Nanobody variants against a Clostridiaceae prohead protease

Target, the prohead protease (possibly a single domain of it): MTRKEIFDIVDPIYPCYAIGEHEGECVDPYIVLKFDNQVQSMNNANCGWQFVHVFLYAPLGDITVLDEMLDKAQKPLNEKLEFTGDITPEIIENEKKAYFRRLKYKIPKEVI

Starting nanobody: DVQLVESGGGLVQAGGSLRLSCAASGFSISDENMYWGRQAPGKGREWVSGIYELTGVTAYASSVKGRFTISRDNAKNTLYLQMNNLKPEDTALYYCARRVVDDEGAYKYWGQGTQVTVSS

Co-folded model of the target and the binder:
């Protein structure tokens, strides 16, 4: 599964950005995707995981917007990717003036 | 060779209308998610609107919803932004984009932009 295919899962739902691409404060809900380094499998040196971090940003003032984002984004992501179960609590990001949460997904990746 | 060329900007009075065009070449806009963005002087780039490939679903920033309409003409390979009831805060360089995700997940193929200036 390519990075473009992963972006295309959520891009129609909320404006979607790469790490560092969004500028300014959070005025409208948006998503940031981050792709982590590959992690080798304990059982097979030729196989591993690539992690995909999904950051949900919602403007300060109404935390239920973040809850709505989670509901709308998780379903299509769970259909295509494997959720690790790793989700952050609700956090305030002061620079963006936003509430945010991060979901962590994984995909199998051939290391070599 | 991919190109995006914006046109249709200009000076307009508050309450007026403009239609922006983005002529695409080197790819088919019917196969891609397409976007309008803008950048006011001294500010970061702001997403304005998107149109999503085969579904034709459209989305808008809250600041322009109800006033701006994104559309496309696949036969002309051209993206449009109809801007109505323009306000001075809509003054910005407007540009179209397509998403070509590289290994860092960044956008590519931004046009040079077309200036929209709204006087009060």
């Amino acid at each position: 599964m390519t990075r473009k295919e992963i972006f295309d899962i959520v891009d129609p739902i909320y404006p979607c950005y790469a790490i560092g691409e969004h500028e300014g404060e959070c005025v409208d809900p948006y998503i940031v995707l981050k792709f982590d380094n590959q992690v080798q499998s304990m059982n097979n040196a030729n196989c591993g995981w690539q992690f995909v971090h999904v950051f949900l940003y919602a403007p300060l003032g109404d935390i239920t917007v973040l809850d709505e984002m989670l509901d709308k984004a998780q379903k299509p992501l769970n259909e295509k990717l494997e959720f690790t179960g790793d989700i952050t609590p609700e956090i305030i990001e002061n620079e963006k003036k936003a509430y945010f949460r991060r979901l962590k997904y994984k995909i199998p990746k051939e290391v070599i | 060779d991919v190109q995006l060329v914006e046109s249709g900007g200009g000076l307009v009075q508050a309450g007026g209308s403009l239609r922006l065009s983005c002529a695409a070449s080197g790819f088919s806009i019917s196969d891609e998610n397409m976007y309008w963005g803008r950048q006011a002087p001294g500010k970061g780039r702001e997403w304005v609107s998107g149109i999503y490939e085969l579904t034709g679903v459209t989305a808008y920033a809250s600041s322009v919803k109800g006033r701006f309409t994104i559309s496309r003409d696949n036969a002309k390979n051209t993206l449009y932004l109809q801007m109505n009831n323009l306000k001075p805060e809509d003054t910005a360089l407007y540009y179209c984009a397509r998403r070509v995700v590289d290994d860092e997940g960044a956008y590519k193929y931004w046009g040079q932009g077309t200036q929209v200036t709204v006087s009060s």

All structures and outcomes were computed rather than measured, with each effect taken from a comparison of predicted interfaces. Residues are numbered sequentially along each chain, without an antibody numbering scheme.

The site centred on a target helix carrying Arg3, Lys4, Phe7, Asp8, Asp11 and Pro12. In the binder's CDR1, Asn33 and Tyr35 hydrogen-bonded to target Asp8 and Asp11, respectively. In CDR2, Tyr52 rested on target Asp11 and Pro12, and Glu53 lay near Asp8. From CDR3, Arg99, Val101 and Asp103 met the helix, while Tyr107 lay against target Glu21. Framework residues Arg45, Trp47 and Ser62 reached the target's loops at Glu23, Pro15 and Asp28. This design was the current lead at the outset.

Swapped into the current lead, tyrosine 52 to arginine severely impaired predicted binding. The CDR2 tyrosine had covered target Asp11 and Pro12 and hydrogen-bonded to the Asp11 backbone. Arginine might have suited the nearby acids, but the mutant could not be placed reliably, suggesting that the ring mattered more than charge.

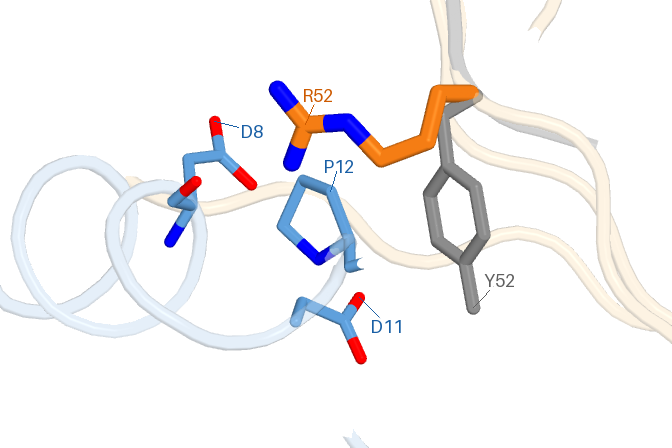
Tyrosine 52 to arginine, overlaid on the lead's pose near target Asp8, Asp11 and Pro12, with the old side chain gray, the new orange and target residues blue. The close-ups each come from a single predicted structure, whose polar contacts are dashed; the discussion ignores those that don't recur across predictions.

The mutant with arginine 99 to tryptophan and aspartate 103 to tyrosine was a far weaker predicted binder than the current lead. In CDR3, Arg99 had rested on target Phe7, formed a salt bridge with Asp11 and bonded to the Cys16 backbone. The backbone of binder Asp103 had bonded to target Arg3. No dependable pose emerged, and either bulky ring could have been responsible.

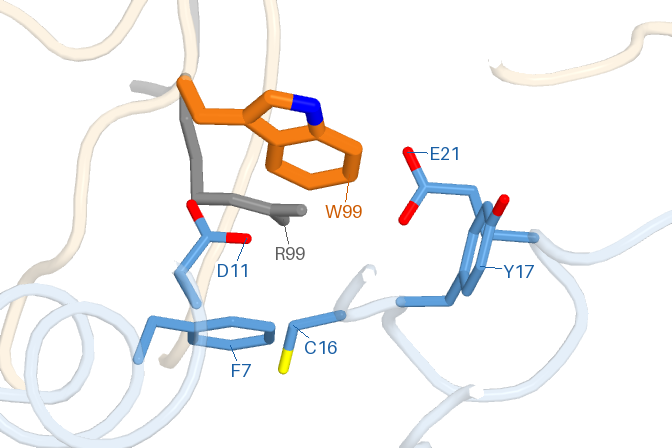
Arginine 99 to tryptophan, overlaid on the lead's pose near target Phe7, Asp11 and Cys16.

With tyrosine 52 to serine and arginine 99 to tyrosine, the complex was predicted to form far less readily. Serine was probably too small to cover target Pro12, and tyrosine could not reproduce arginine's charge pairing with target Asp11. The new contacts were uncertain and the two effects inseparable.

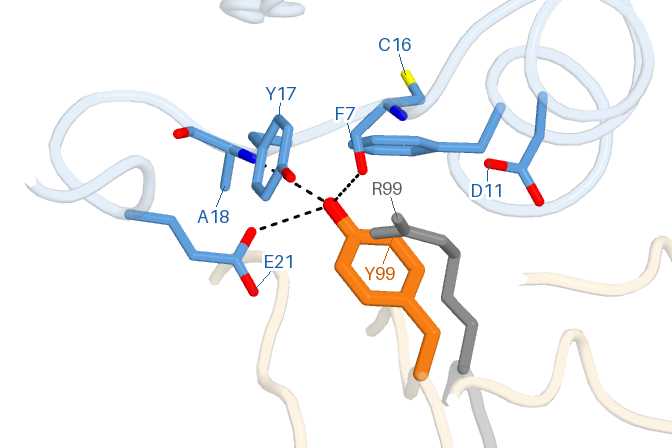
Arginine 99 to tyrosine beside target Phe7, Asp11, Cys16 and Glu21.

For aspartate 102 to proline with tyrosine 107 to arginine, the computed consequence was a large loss in binding. Within CDR3, Asp102 had only grazed target Arg3, whereas Tyr107 had leaned on Glu21. Proline may have distorted the loop, or the ring may have been missed, but the model was too uncertain to say.

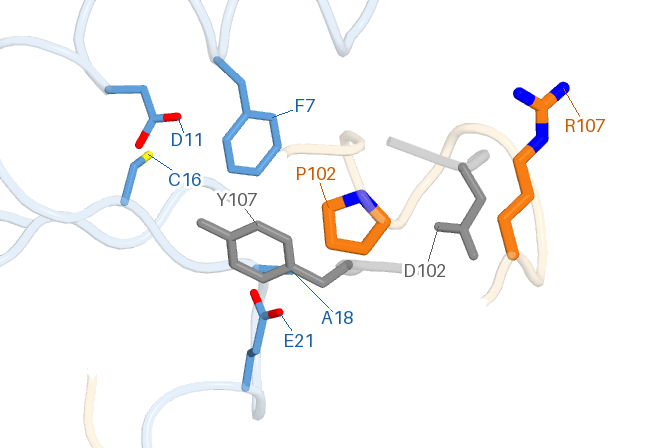
Aspartate 102 to proline and tyrosine 107 to arginine, overlaid on the lead's pose near target Phe7, Cys16 and Glu21.

Introduced alone, tyrosine 107 to tryptophan left predicted binding essentially unaltered. The larger ring made only slight contact with target Glu21, so close packing there appeared dispensable, at least with an aromatic replacement. The current lead kept its tyrosine.

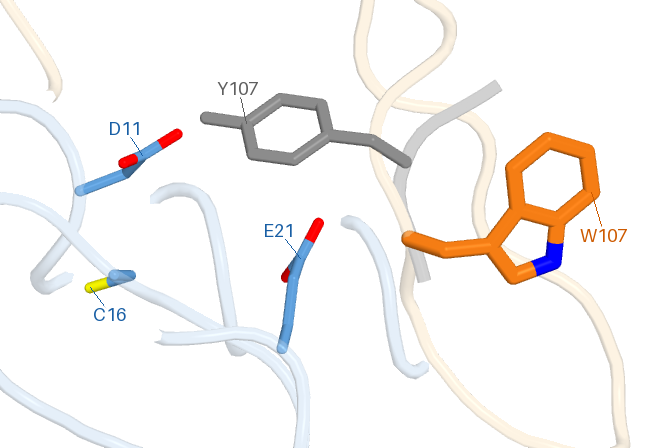
Tyrosine 107 to tryptophan beside target Asp11, Cys16 and Glu21.

Set against the current lead, the mutant with asparagine 33 to tyrosine and tyrosine 107 to isoleucine was a much weaker binder in the model. It gave up both the CDR1 amide that bonded to target Asp8 and the CDR3 ring on target Glu21. No trustworthy pose remained to show which mattered more.

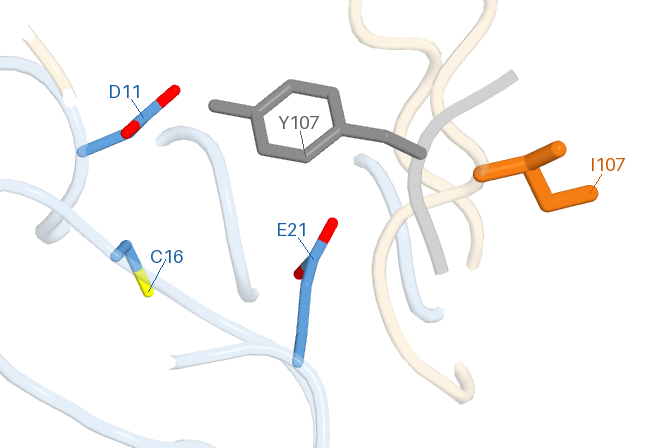
Tyrosine 107 to isoleucine, overlaid on the lead's pose near target Asp11, Cys16 and Glu21.

Upon mutation of asparagine 33 to arginine and glutamate 104 to aspartate, the modelled complex formed much less readily. Binder Glu104 had merely brushed target Arg3. A long arginine may not have fitted where asparagine met target Asp8, despite its complementary charge, although the pose was unresolved and neither mutation was tested alone.

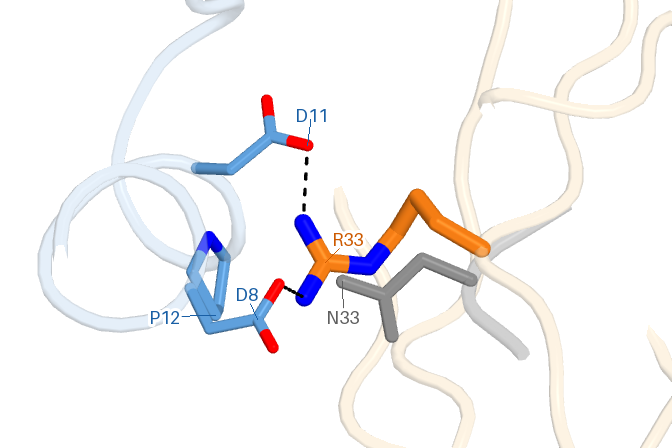
Asparagine 33 to arginine beside target Asp8, Asp11 and Pro12.

The predicted consequence of tyrosine 52 to histidine was a loss in binding. The drop was milder than with arginine, though the placement was again doubtful. A smaller, more polar ring perhaps preserved part of the packing against target Asp11 and Pro12.

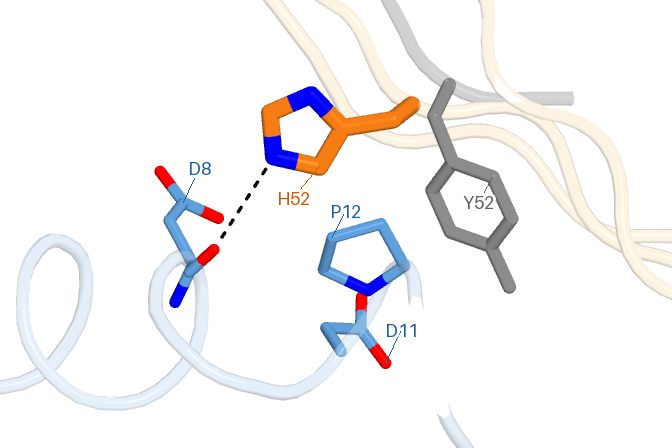
Tyrosine 52 to histidine beside target Asp8, Asp11 and Pro12.

Placed in the current lead, tyrosine 52 to asparagine sharply reduced computed binding and left no settled pose. Asparagine can form hydrogen bonds but offers little surface to target Pro12, which again pointed to the ring as tyrosine's useful feature.

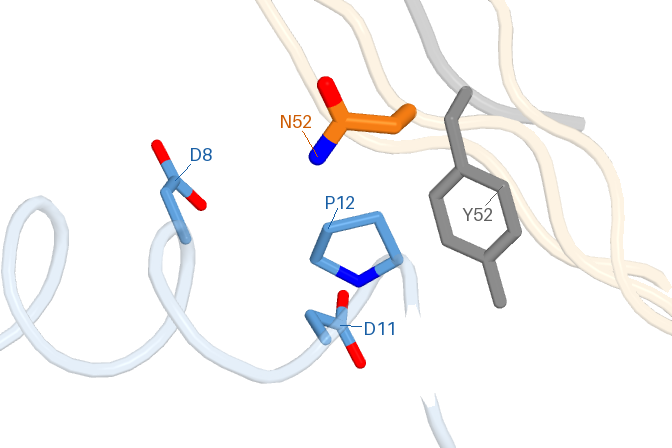
Tyrosine 52 to asparagine beside target Asp8, Asp11 and Pro12.

The asparagine 33 to valine mutant was predicted to bind far more weakly than the current lead. Valine is similar in size but branched and nonpolar, so it could not donate the hydrogen bond to target Asp8. Although its own contacts were undetermined, the result suggested that this CDR1 position needed a compact polar group.

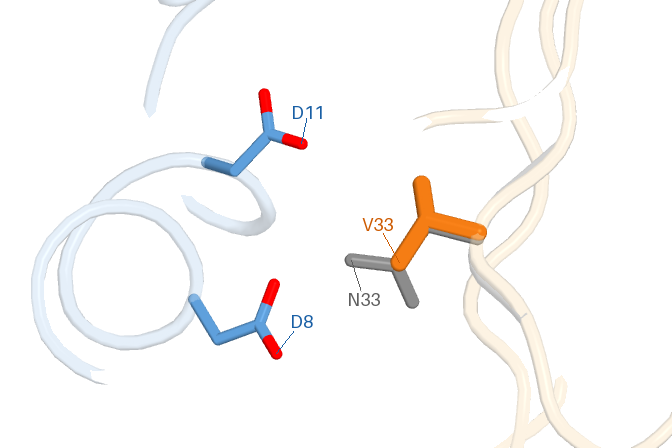
Asparagine 33 to valine, overlaid on the lead's pose near target Asp8 and Asp11.

With glutamate 53 to tyrosine, the complex was expected to form far more readily. The CDR2 glutamate had held a negative charge close to target Asp8. Tyrosine instead packed against that residue and hydrogen-bonded to both it and target Lys4, plausibly turning repulsion into attraction. Elsewhere, binder Asn33 gained a bond to target Asp11, Leu54 settled on target Asp8, and Lys108 bonded to the target Cys16 backbone, while Arg99 lost its salt bridge to target Asp11. This mutant became the current lead.

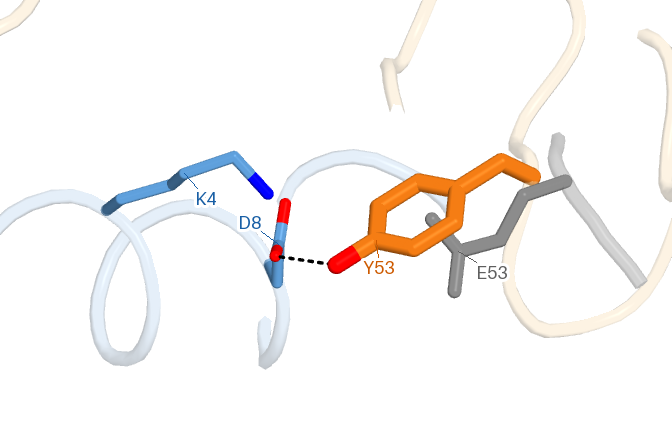
Glutamate 53 to tyrosine beside target Lys4 and Asp8.

For aspartate 103 to glutamate with alanine 106 to phenylalanine, the computed result was a gain in binding. In CDR3, Asp103 had by now scarcely reached target Arg3, whereas the longer glutamate lay along it and formed a salt bridge. Ala106 had rested on target Phe7 alone, but phenylalanine also reached target Tyr17, Ala18, Leu33 and Phe35, apparently filling a hydrophobic patch between helix, loop and strand. Binder Val101 gained packing on target Phe7, and Lys108 lost its hydrogen bonds to target Cys16 and Glu21. Both mutations were carried forward.

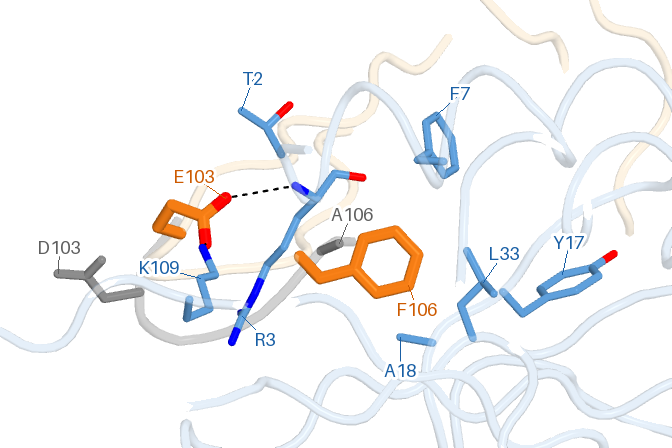
Aspartate 103 to glutamate and alanine 106 to phenylalanine beside target Arg3, Phe7, Tyr17, Ala18 and Leu33.

Swapped into the current lead, asparagine 33 to isoleucine and aspartate 102 to glutamate greatly impaired predicted binding. Binder Asn33 had been bonding to target Asp11, while Asp102 hardly met the target. The pose was unreliable, but the earlier valine result made the loss of the amide the likelier cause.

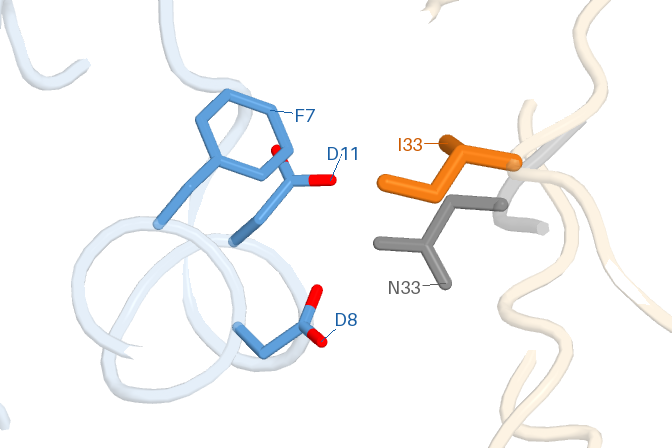
Asparagine 33 to isoleucine beside target Phe7, Asp8 and Asp11.

The mutant with tyrosine 52 to leucine and glutamate 103 to leucine was a far weaker modelled binder than the current lead. One mutation removed the ring over target Asp11 and Pro12, and the other removed the charge paired with target Arg3. With no credible pose, the loss could not be divided between them.

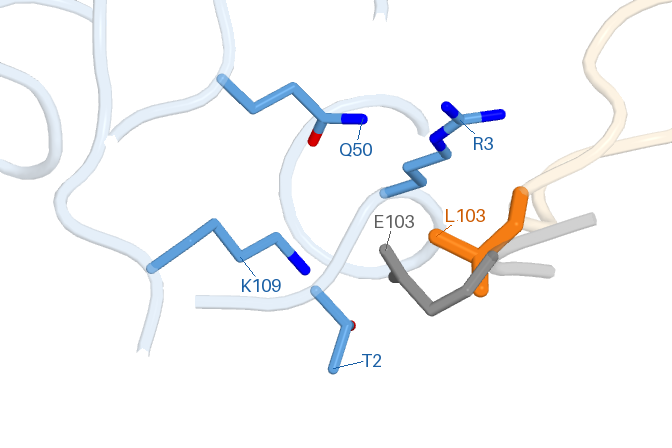
Glutamate 103 to leucine, overlaid on the lead's pose near target Thr2, Arg3, Gln50 and Lys109.

Upon mutation of tyrosine 52 to phenylalanine and arginine 99 to glutamine, the predicted complex formed more readily. Phenylalanine kept the packing on target Asp11 and Pro12 without a hydroxyl. Glutamine stayed on target Phe7 but gave up arginine's bond to the Cys16 backbone and the salt bridge it had by then formed with Glu21. Binder Lys108 regained its own bond to target Cys16, perhaps because a competing positive side chain had gone. The contacts did not fully explain the gain. Both mutations entered the current lead.

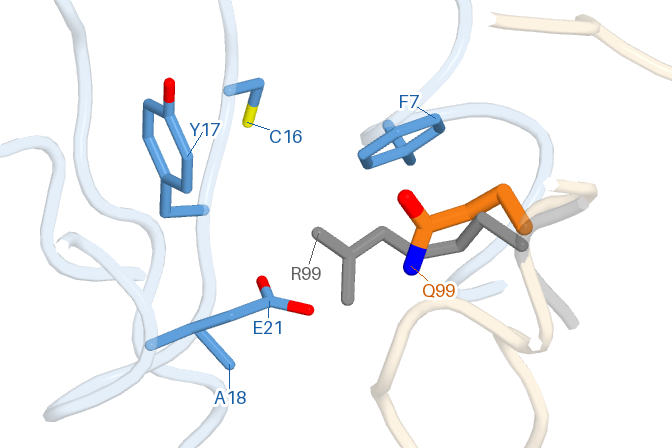
Arginine 99 to glutamine beside target Phe7, Cys16, Tyr17 and Glu21.

Returning glutamate 103 to aspartate made no appreciable difference to computed binding. The shorter acid lost the salt bridge and only skimmed target Arg3. That bridge therefore seemed to add little, implying that binder Phe106 had supplied most of the earlier paired gain. Glu103 was retained.

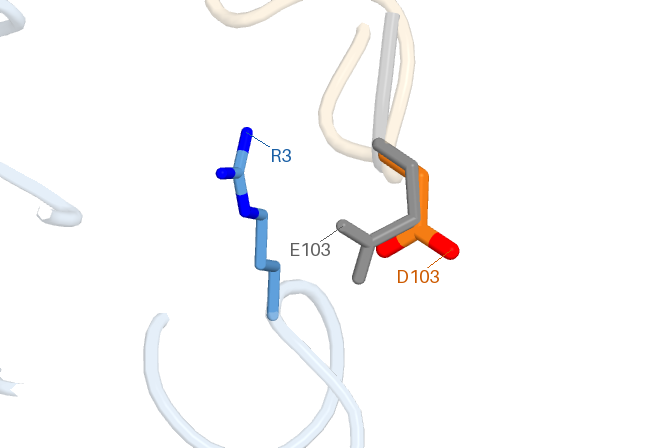
Glutamate 103 to aspartate beside target Arg3.

Added to the current lead, aspartate 31 to threonine and leucine 54 to isoleucine left predicted binding about the same. In CDR1, threonine touched target Lys4 as lightly as aspartate had. In CDR2, isoleucine reproduced leucine's packing on target Asp8. Neither mutation was kept.

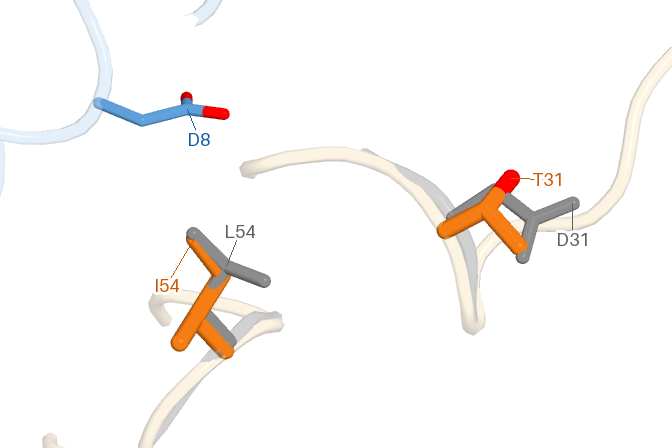
Aspartate 31 to threonine and leucine 54 to isoleucine, shown with target Asp8.

The mutant with asparagine 33 to valine and tyrosine 35 to valine was expected to bind much more weakly than the current lead. Binder Asn33 had bonded to target Asp8 and Asp11, and Tyr35 had both bonded to and packed against Asp11. Valine side chains offer these acids no hydrogen bonds, and no clear pose was found. Since valine at 33 had been damaging alone, the cost at 35 remained unknown.

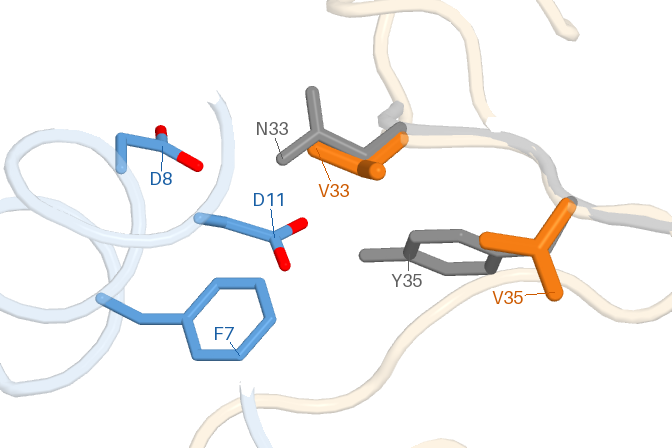
Asparagine 33 to valine and tyrosine 35 to valine, overlaid on the lead's pose near target Phe7, Asp8 and Asp11.

With phenylalanine 52 to tyrosine and leucine 54 to asparagine, the modelled complex formed about as readily as before. Tyrosine covered target Asp11 and Pro12 as phenylalanine had, while asparagine largely gave up leucine's contact with target Asp8. The two rings looked interchangeable, hinting that binder Gln99 lay behind the earlier gain, although no single mutant confirmed it. The current lead was unchanged.

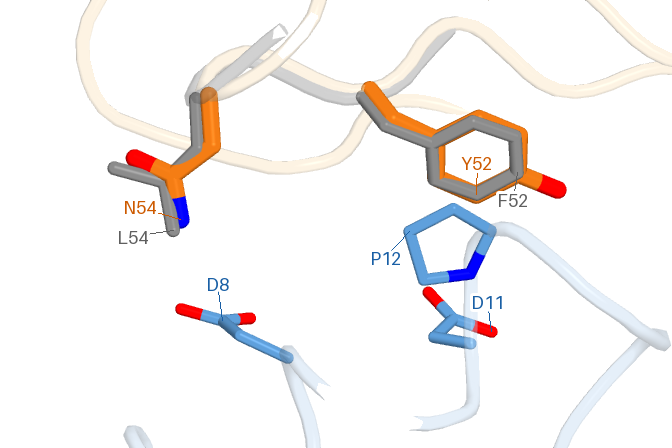
Phenylalanine 52 to tyrosine and leucine 54 to asparagine beside target Asp8, Asp11 and Pro12.

The best design overall carried Phe52, Tyr53, Gln99, Glu103 and Phe106. Its interface was modelled with confidence, and its predicted binding was far better than that of the starting nanobody.

Final nanobody: DVQLVESGGGLVQAGGSLRLSCAASGFSISDENMYWGRQAPGKGREWVSGIFYLTGVTAYASSVKGRFTISRDNAKNTLYLQMNNLKPEDTALYYCARQVVDEEGFYKYWGQGTQVTVSS

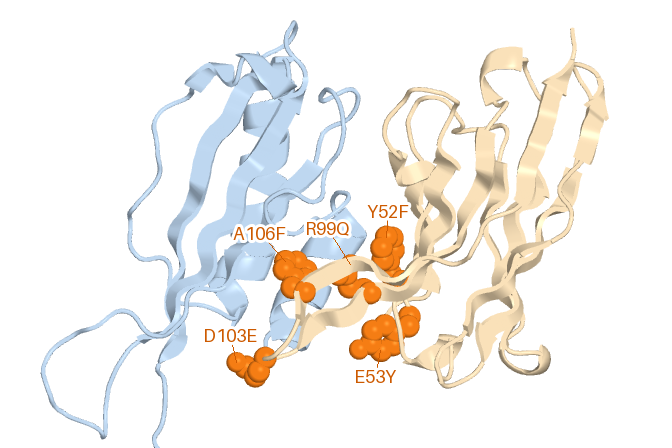
The whole final complex, with the target pale blue, the binder pale orange and the side chains that differ from the start as orange spheres.

Taken together, the predictions favored a binder that met target Asp8 and Asp11 with neutral hydrogen-bond donors, namely a compact asparagine at 33 and tyrosines at 35 and 53. They also favored a six-membered aromatic ring at 52 over target Pro12, and phenylalanine at 106 in the hydrophobic patch around target Phe7. Binder Gln99 and Val101 added packing on that same Phe7, Lys108 held target Cys16 and Glu21, and the unvaried framework contacts supported the loops. There was some latitude for either acid at binder position 103, threonine at 31, isoleucine or asparagine at 54, and tryptophan at 107.

The predictions argued against an acid at binder position 53, a small or nonaromatic residue at 52, and a nonpolar or bulky one at 33. Aromatics at 99, nonacidic residues at 103 and nonaromatic residues at 107 also fared poorly, though only ever in double mutants. Around this acidic stretch of helix, fitted rings and neutral hydrogen bonds were favored over added positive charge.